Reshaping a nanobody against a YdhG-like protein

The target is a YdhG-like domain-containing protein from the Terrabacteria group of bacteria.

Target sequence: MFRYNADATAYIESRVSPQREICQALRELILGNFQHMVEEYKWRYPAYYYQRRRICLIGGFKHHANIELFYGAHLKDSKGQIAGLGKHTRHIKFTSLKEIDAPYLVDLVQQSITLSQTNPRR

The site spans a helical stretch from Pro18 to Asn33, residues nearer the N terminus, and a patch from Ser96 to Pro103. It mixes hydrophobic side chains with charged ones.

Starting nanobody: QVQLVESGGGLVQAGGSLRLSCTASGRTSGIFLMAWFRQAPGKEREFLATVFFLSGKTYYMDSVKGRFTISRDKGKNTVYLQMDSLKPEDTAVYYCTANIVTGEKGIYWGQGTQVTVSS

The predicted pose of the binder on its target:
Amino acid sequence: MFRYNADATAYIESRVSPQREICQALRELILGNFQHMVEEYKWRYPAYYYQRRRICLIGGFKHHANIELFYGAHLKDSKGQIAGLGKHTRHIKFTSLKEIDAPYLVDLVQQSITLSQTNPRR
Amino acid sequence: QVQLVESGGGLVQAGGSLRLSCTASGRTSGIFLMAWFRQAPGKEREFLATVFFLSGKTYYMDSVKGRFTISRDKGKNTVYLQMDSLKPEDTAVYYCTANIVTGEKGIYWGQGTQVTVSS
Repeated sequence: MFRYNADATAYIESRVSPQREICQALRELILGNFQHMVEEYKWRYPAYYYQRRRICLIGGFKHHANIELFYGAHLKDSKGQIAGLGKHTRHIKFTSLKEIDAPYLVDLVQQSITLSQTNPRR
Repeated sequence: QVQLVESGGGLVQAGGSLRLSCTASGRTSGIFLMAWFRQAPGKEREFLATVFFLSGKTYYMDSVKGRFTISRDKGKNTVYLQMDSLKPEDTAVYYCTANIVTGEKGIYWGQGTQVTVSS
């Protein structure tokens, strides 16, 4: 029934505004649109797994919040918002709730799920 | 096409109350969240409160916490903003927004409703 991880909840609720609200929106997006997504608390962050494959994590920091996409370098990025220099893991940065584009982010998470199923052990 | 229609704005005395509503019309399955923003003259549009349509969880900016209450009616695709203890500083155009993730996907904004709080 309940899909929230308790440690992830404590993490999110301990963030300052607006990072707390941004992280909650990202969490709702990931869990609300992907019924089999599992929330864990890993590496001191809320982390999201689909069929035991890691997909993304979220974090709230002093001036922004991130979604970290483990397959980020390999996604088709229709809006060009994926940043970073990692070989695989990339991120999108948010400074306010108005920057959250749910249809765009849902597409990126779906692409990540697809890649995780064709690239095991990633 | 999805349209957001706000109502409930107007003129009110300081200390008074207003209730705003916003309804998403058209094919509106898959609402992820609805939220209220406001824009005072000469200022940037600021976030006030949001409600996530699946969980019903709500969040508020500190400036309105305790005075403003956001709620939703899932069956009517409607969000409300109950504004109590209004101050002249709350004078602004209030905007409703919706993030929709299935069907007619996108981020939608209403045209806004004026709230004026007199001293």

Both chains are numbered sequentially, without an antibody numbering scheme. Every structure here is modelled, and every effect on binding is a computed judgement, not a measurement. Each design builds on the best design so far and is compared with it. Replacements are always in the nanobody, which starts without a reliable pose on the target.

We begin with Phe52 to Thr in the CDR2 loop and Gly106 to Ile in CDR3, neither with known contacts. Is binding preserved?

Prediction: No, it's reduced. There is still no dependable pose, so contacts cannot explain the drop.

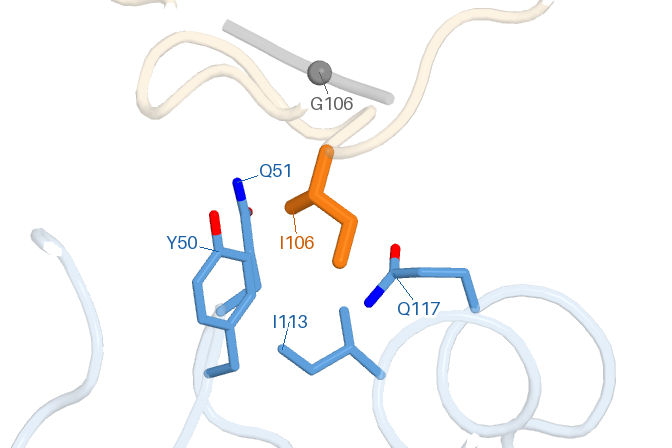
Gly106 to Ile near the target's Tyr50, Gln51, Ile113 and Gln117, with old side chains gray, new ones orange and target residues blue. The close-ups each come from a single predicted structure, whose polar contacts are dashed; the text goes by what most predictions agree on, which may be fewer bonds.

Again from the start, take Tyr59 to Lys in CDR2 and Ile100 to Leu in CDR3. Does this pair damage the interface?

Prediction: Yes, binding likely suffers. The nanobody's placement remains uncertain, and neither replacement can be singled out.

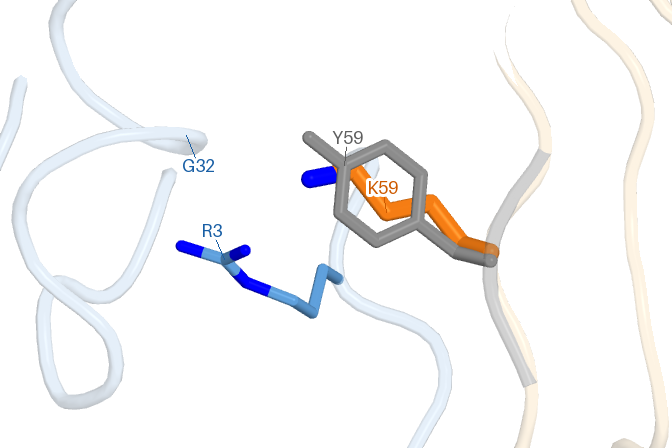
Tyr59 to Lys near the target's Arg3 and Gly32.

Gly56, in CDR2, also has no contacts we can trust. Does Gly56 to Asn strengthen binding?

Prediction: Yes, it does, and Asn56 is carried forward. The nanobody now settles into a defined pose, although Asn56 makes no steady target contact. Asparagine tolerates many of glycine's turn conformations while being less flexible, so it may help by steadying the loop.

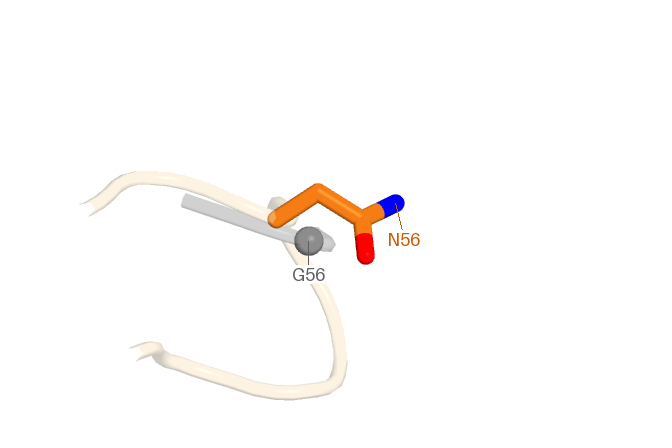
Gly56 to Asn, with no target residue close enough to draw.

In this pose, neighbouring Ser55 rests against the target's Phe2 and hydrogen bonds to its Glu28. Does Ser55 to Asn push affinity up or down?

Prediction: Down, sharply. The pose becomes unreliable. Asparagine can also donate a hydrogen bond, but its larger amide may not fit where the small hydroxyl does.

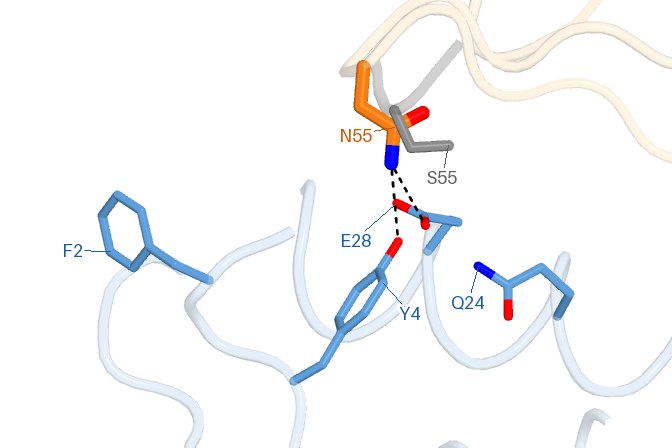
Ser55 to Asn beside the target's Phe2, Tyr4, Gln24 and Glu28.

Elsewhere in CDR2, Thr50 touches the target's Leu97, and Phe52 lies across its Gln24, Ala25 and Glu28. Do Thr50 to Lys and Phe52 to Asn together reduce affinity?

Prediction: Yes, affinity seems to fall a long way. No clear pose survives. A charge beside leucine could be costly, as could losing a broad ring against the helix.

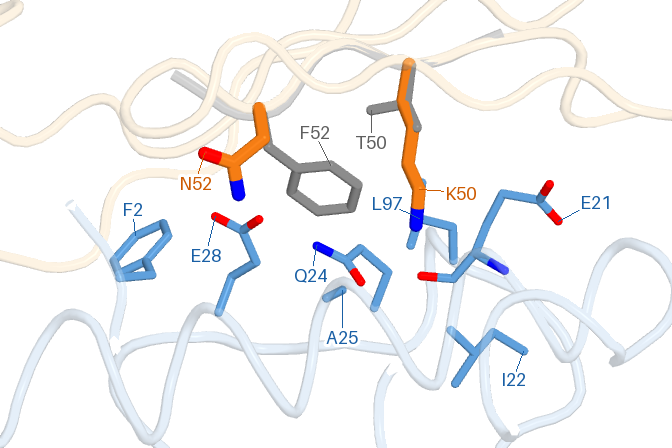
Thr50 to Lys and Phe52 to Asn, with the target's Gln24, Ala25, Glu28 and Leu97.

Phe32, in CDR1, packs against the target's Ala25, Glu28 and Leu29. Is the Phe32 to Glu version a better binder than the best design so far?

Prediction: No, it's a much poorer one. The model can no longer place it reliably. Glutamate probably fails to cover the hydrophobic patch, and it brings a negative charge close to the target's Glu28.

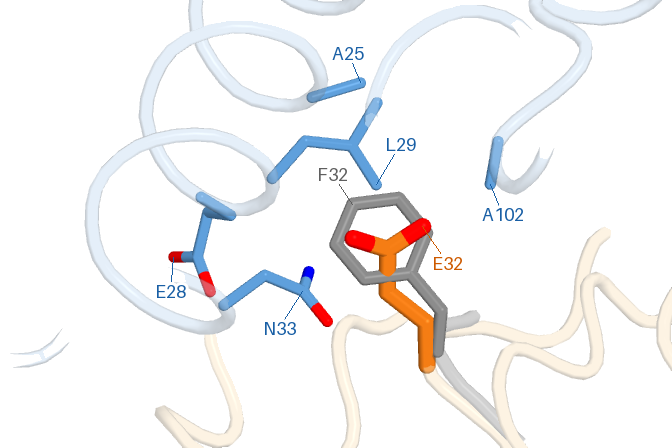
Phe32 to Glu beside the target's Ala25, Glu28 and Leu29.

Back at Ser55, which contacts the target's Phe2 and Glu28, is binding preserved with Ser55 to Glu?

Prediction: No, it's greatly reduced. The defined pose is lost. Glutamate cannot normally donate the hydrogen bond and may repel the target's Glu28. Since neutral asparagine also fares badly, size probably matters too.

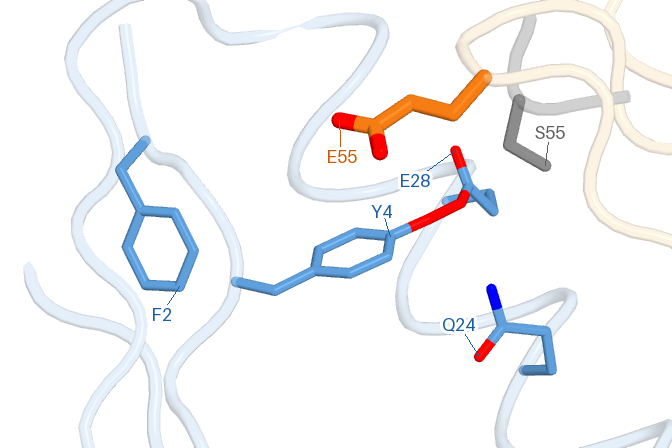
Ser55 to Glu beside the target's Phe2, Tyr4, Gln24 and Glu28.

Phe52 covers the target's Gln24, Ala25 and Glu28, while Leu54, also in CDR2, leans on its Phe2. Does combining Phe52 to His with Leu54 to Tyr damage the interface?

Prediction: Yes, binding likely suffers badly. The placement turns uncertain. Histidine is smaller and more polar than phenylalanine, and tyrosine is bulkier than leucine, so either could upset the fit.

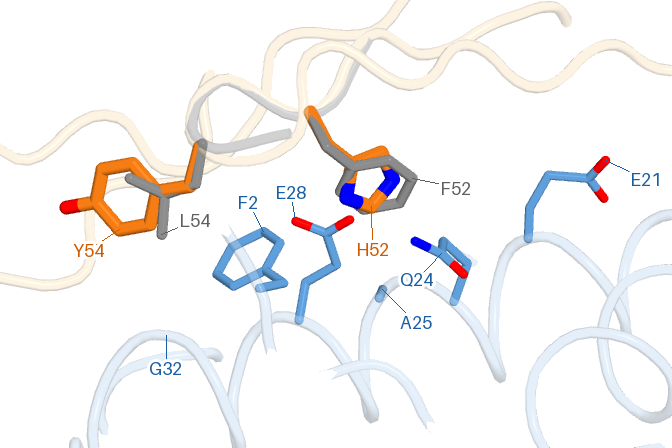
Phe52 to His and Leu54 to Tyr, with the target's Phe2, Gln24, Ala25 and Glu28.

In CDR3, Val101 sits against the target's Ala102, and Lys105 against its Pro103. Do Val101 to Phe and Lys105 to Arg strengthen binding?

Prediction: No, binding gets far weaker. No convincing pose emerges. Arginine keeps the charge, which makes crowding by phenylalanine a tempting explanation, but the two are not tested apart.

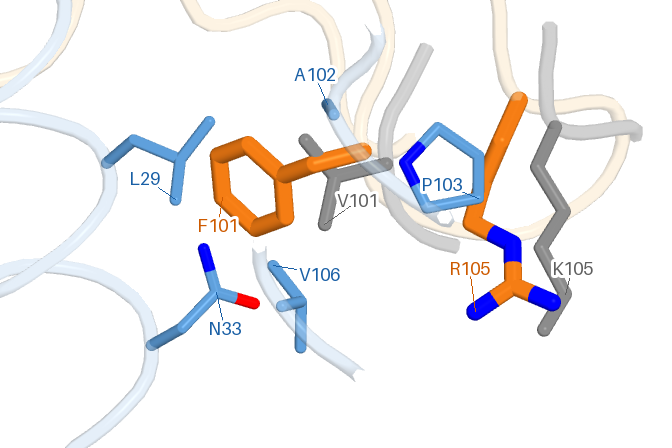
Val101 to Phe and Lys105 to Arg, with the target's Leu29, Ala102 and Pro103.

Phe52 to Gly removes the ring lying on the target's helix, and Glu104 to Thr changes a CDR3 residue with no steady contact. Does affinity go up or down?

Prediction: Down, by a lot. The pose is again unresolved. Every design lacking Phe52 has fared worse, suggesting that its packing matters, though each also carries another replacement.

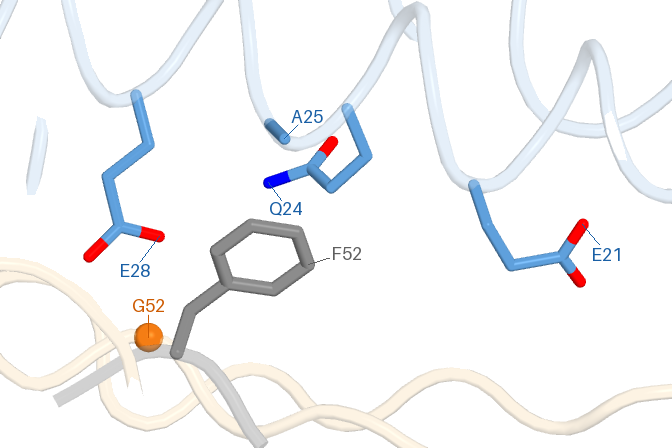
Phe52 to Gly beside the target's Glu21, Gln24, Ala25 and Glu28.

Leu33 in CDR1 and Thr50 in CDR2 both pack against the target's Leu97. Do Leu33 to Ile and Thr50 to Ile reduce affinity?

Prediction: Yes, affinity seems to decrease. Ile33 has no steady contact, and Ile50 only grazes the target's Leu97. The nanobody also loses contacts from Ser55, Lys57 and Tyr60 to the target's Phe2, Tyr4 and Arg20, respectively. Both new residues are hydrophobic, so shape is the likelier problem.

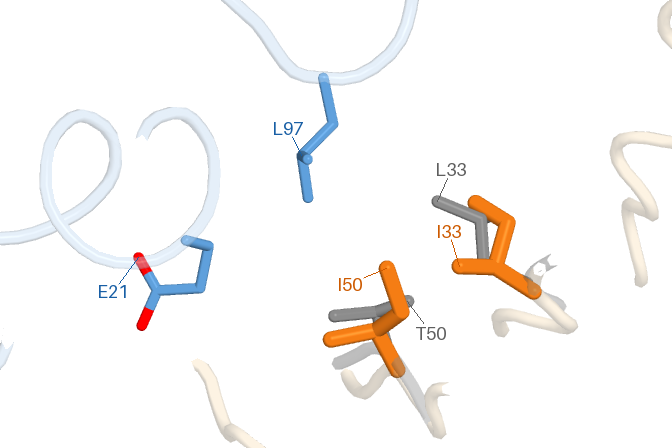
Leu33 to Ile and Thr50 to Ile, with the target's Glu21 and Leu97.

In CDR3, Glu104 has no steady partner and Gly106 just brushes the target's Pro103. Do Glu104 to Asp and Gly106 to Ala make a better binder?

Prediction: Yes, a much better one, and both are kept. Ala106 packs against the target's Asp101, while Asp104 lightly touches its Lys79. Across the interface, Phe32 gains the target's Ala102, Thr50 gains its Glu21, and Lys57 forms a salt bridge with its Glu13. In exchange, Phe32 leaves the target's Glu28, Phe37 leaves its Lys98, and Asp62 loses a salt bridge to its Arg20. Alanine may add packing and stiffen the loop without the bulk of the isoleucine tried earlier, but the credit belongs to the pair.

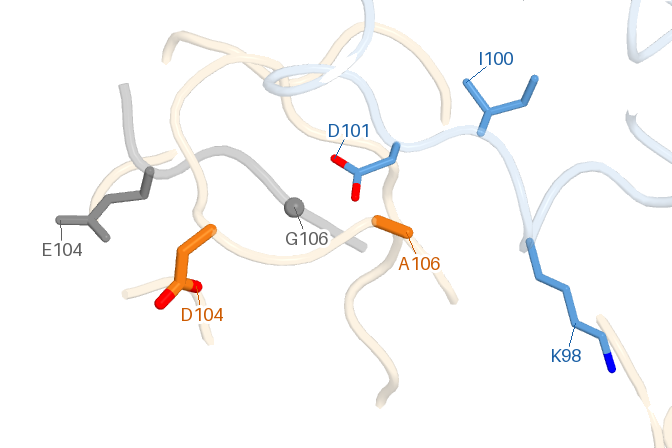
Glu104 to Asp and Gly106 to Ala, with the target's Lys98, Ile100 and Asp101.

Tyr59 now hydrogen bonds to the target's Glu13 and packs against that residue and its Arg20, Glu21 and Gln24. Ile107, in CDR3, rests on the target's Lys98. Is binding preserved with Tyr59 to Phe and Ile107 to Val?

Prediction: No, it's reduced. Val107 still reaches the target's Lys98, and Phe59 keeps the other packing but loses Glu13 entirely. The missing hydroxyl is a plausible cause, although the smaller valine may contribute.

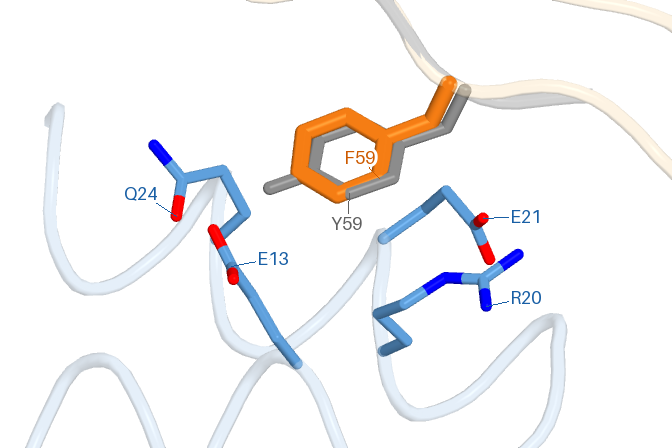
Tyr59 to Phe beside the target's Glu13, Arg20, Glu21 and Gln24.

In the best design so far, Ser55 touches the target's Tyr4 and still hydrogen bonds to its Glu28. Does Ser55 to Thr damage the interface?

Prediction: Yes, binding likely suffers. Thr55 keeps the hydrogen bond and packs against the target's Glu28, but loses its Tyr4. Together with asparagine and glutamate, this suggests a space where even an extra methyl group is unwelcome.

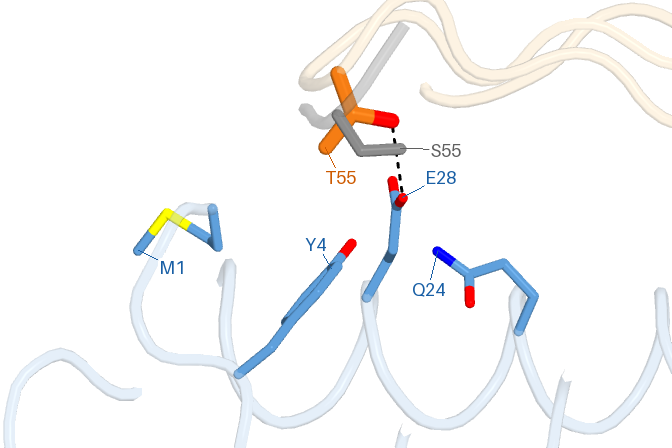
Ser55 to Thr beside the target's Tyr4, Gln24 and Glu28.

Leu54 now makes a backbone hydrogen bond to the target's Glu28, and the nanobody's Ile100 only skims the target's Ala102 and Pro103. Do Leu54 to Arg and Ile100 to Asn strengthen binding?

Prediction: Yes, they do, and both are carried forward. Arg54 packs against the target's Phe2, the backbone bond is gone, and Asn100 keeps the same light contacts. Arginine's long side chain can lie along an aromatic ring, while asparagine may suit a largely exposed position. Either could account for the gain.

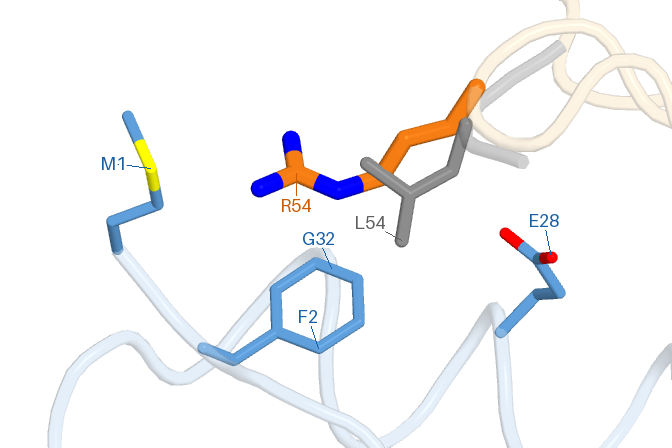
Leu54 to Arg beside the target's Met1, Phe2 and Glu28.

Tyr59 bridges the target's Glu13 and the helix around its Glu21. Asn99, in CDR3, hydrogen bonds to the backbone of the target's Leu97 and Ile100. Do Tyr59 to Gln and Asn99 to Ser push affinity up or down?

Prediction: Down, steeply. The model no longer finds a trustworthy pose. Glutamine lacks the ring's flat surface and serine may be too short for both backbone bonds, but their effects cannot be separated.

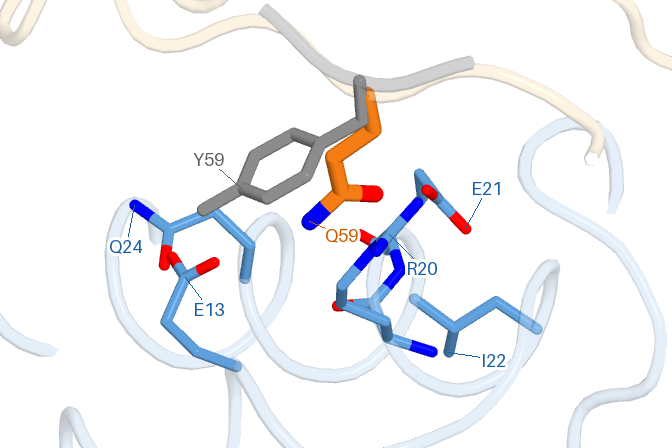
Tyr59 to Gln beside the target's Glu13, Arg20, Glu21 and Gln24.

The best design overall carries Leu54 to Arg, Gly56 to Asn, Ile100 to Asn, Glu104 to Asp and Gly106 to Ala. It has a confidently modelled interface and is predicted to bind far better than the start.

Final nanobody: QVQLVESGGGLVQAGGSLRLSCTASGRTSGIFLMAWFRQAPGKEREFLATVFFRSNKTYYMDSVKGRFTISRDKGKNTVYLQMDSLKPEDTAVYYCTANNVTGDKAIYWGQGTQVTVSS

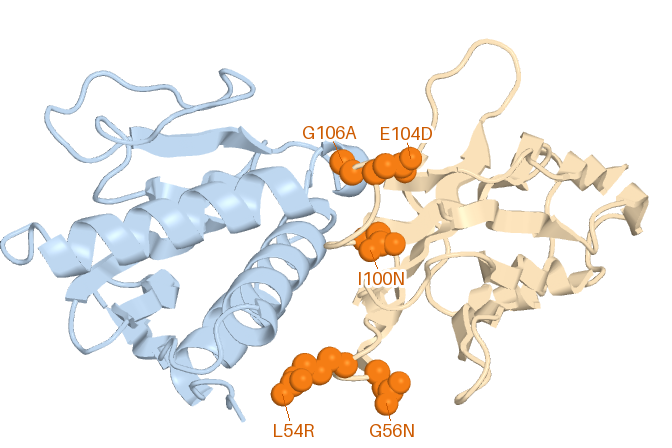
The final complex, with the target pale blue, the nanobody pale orange and side chains that differ from the start as orange spheres.

What does this target want? The predictions favor aromatic rings along its helix: Phe32 over the target's Ala25 and Leu29, Phe52 over its Gln24 to Glu28 stretch, and Tyr59 with a hydroxyl for its Glu13, which Lys57 also engages. Position 55 does best with a small serine donating to the target's Glu28. Around the target's Leu97, they favor keeping Leu33 and Thr50, backed by framework Phe47, with Asn99 bonding to the target's backbone. Ile107 and framework Trp109 cover the target's Lys98.

The predicted gains come at the margins, from Asn56, from Asp104 with Ala106, and from Arg54 with Asn100. The predictions argue against an acid at position 32 or anything larger than serine at 55. Less directly, since the evidence comes from pairs, they also discourage replacing Phe52 or Tyr59, reshaping the residues facing the target's Leu97, and adding bulk at Val101.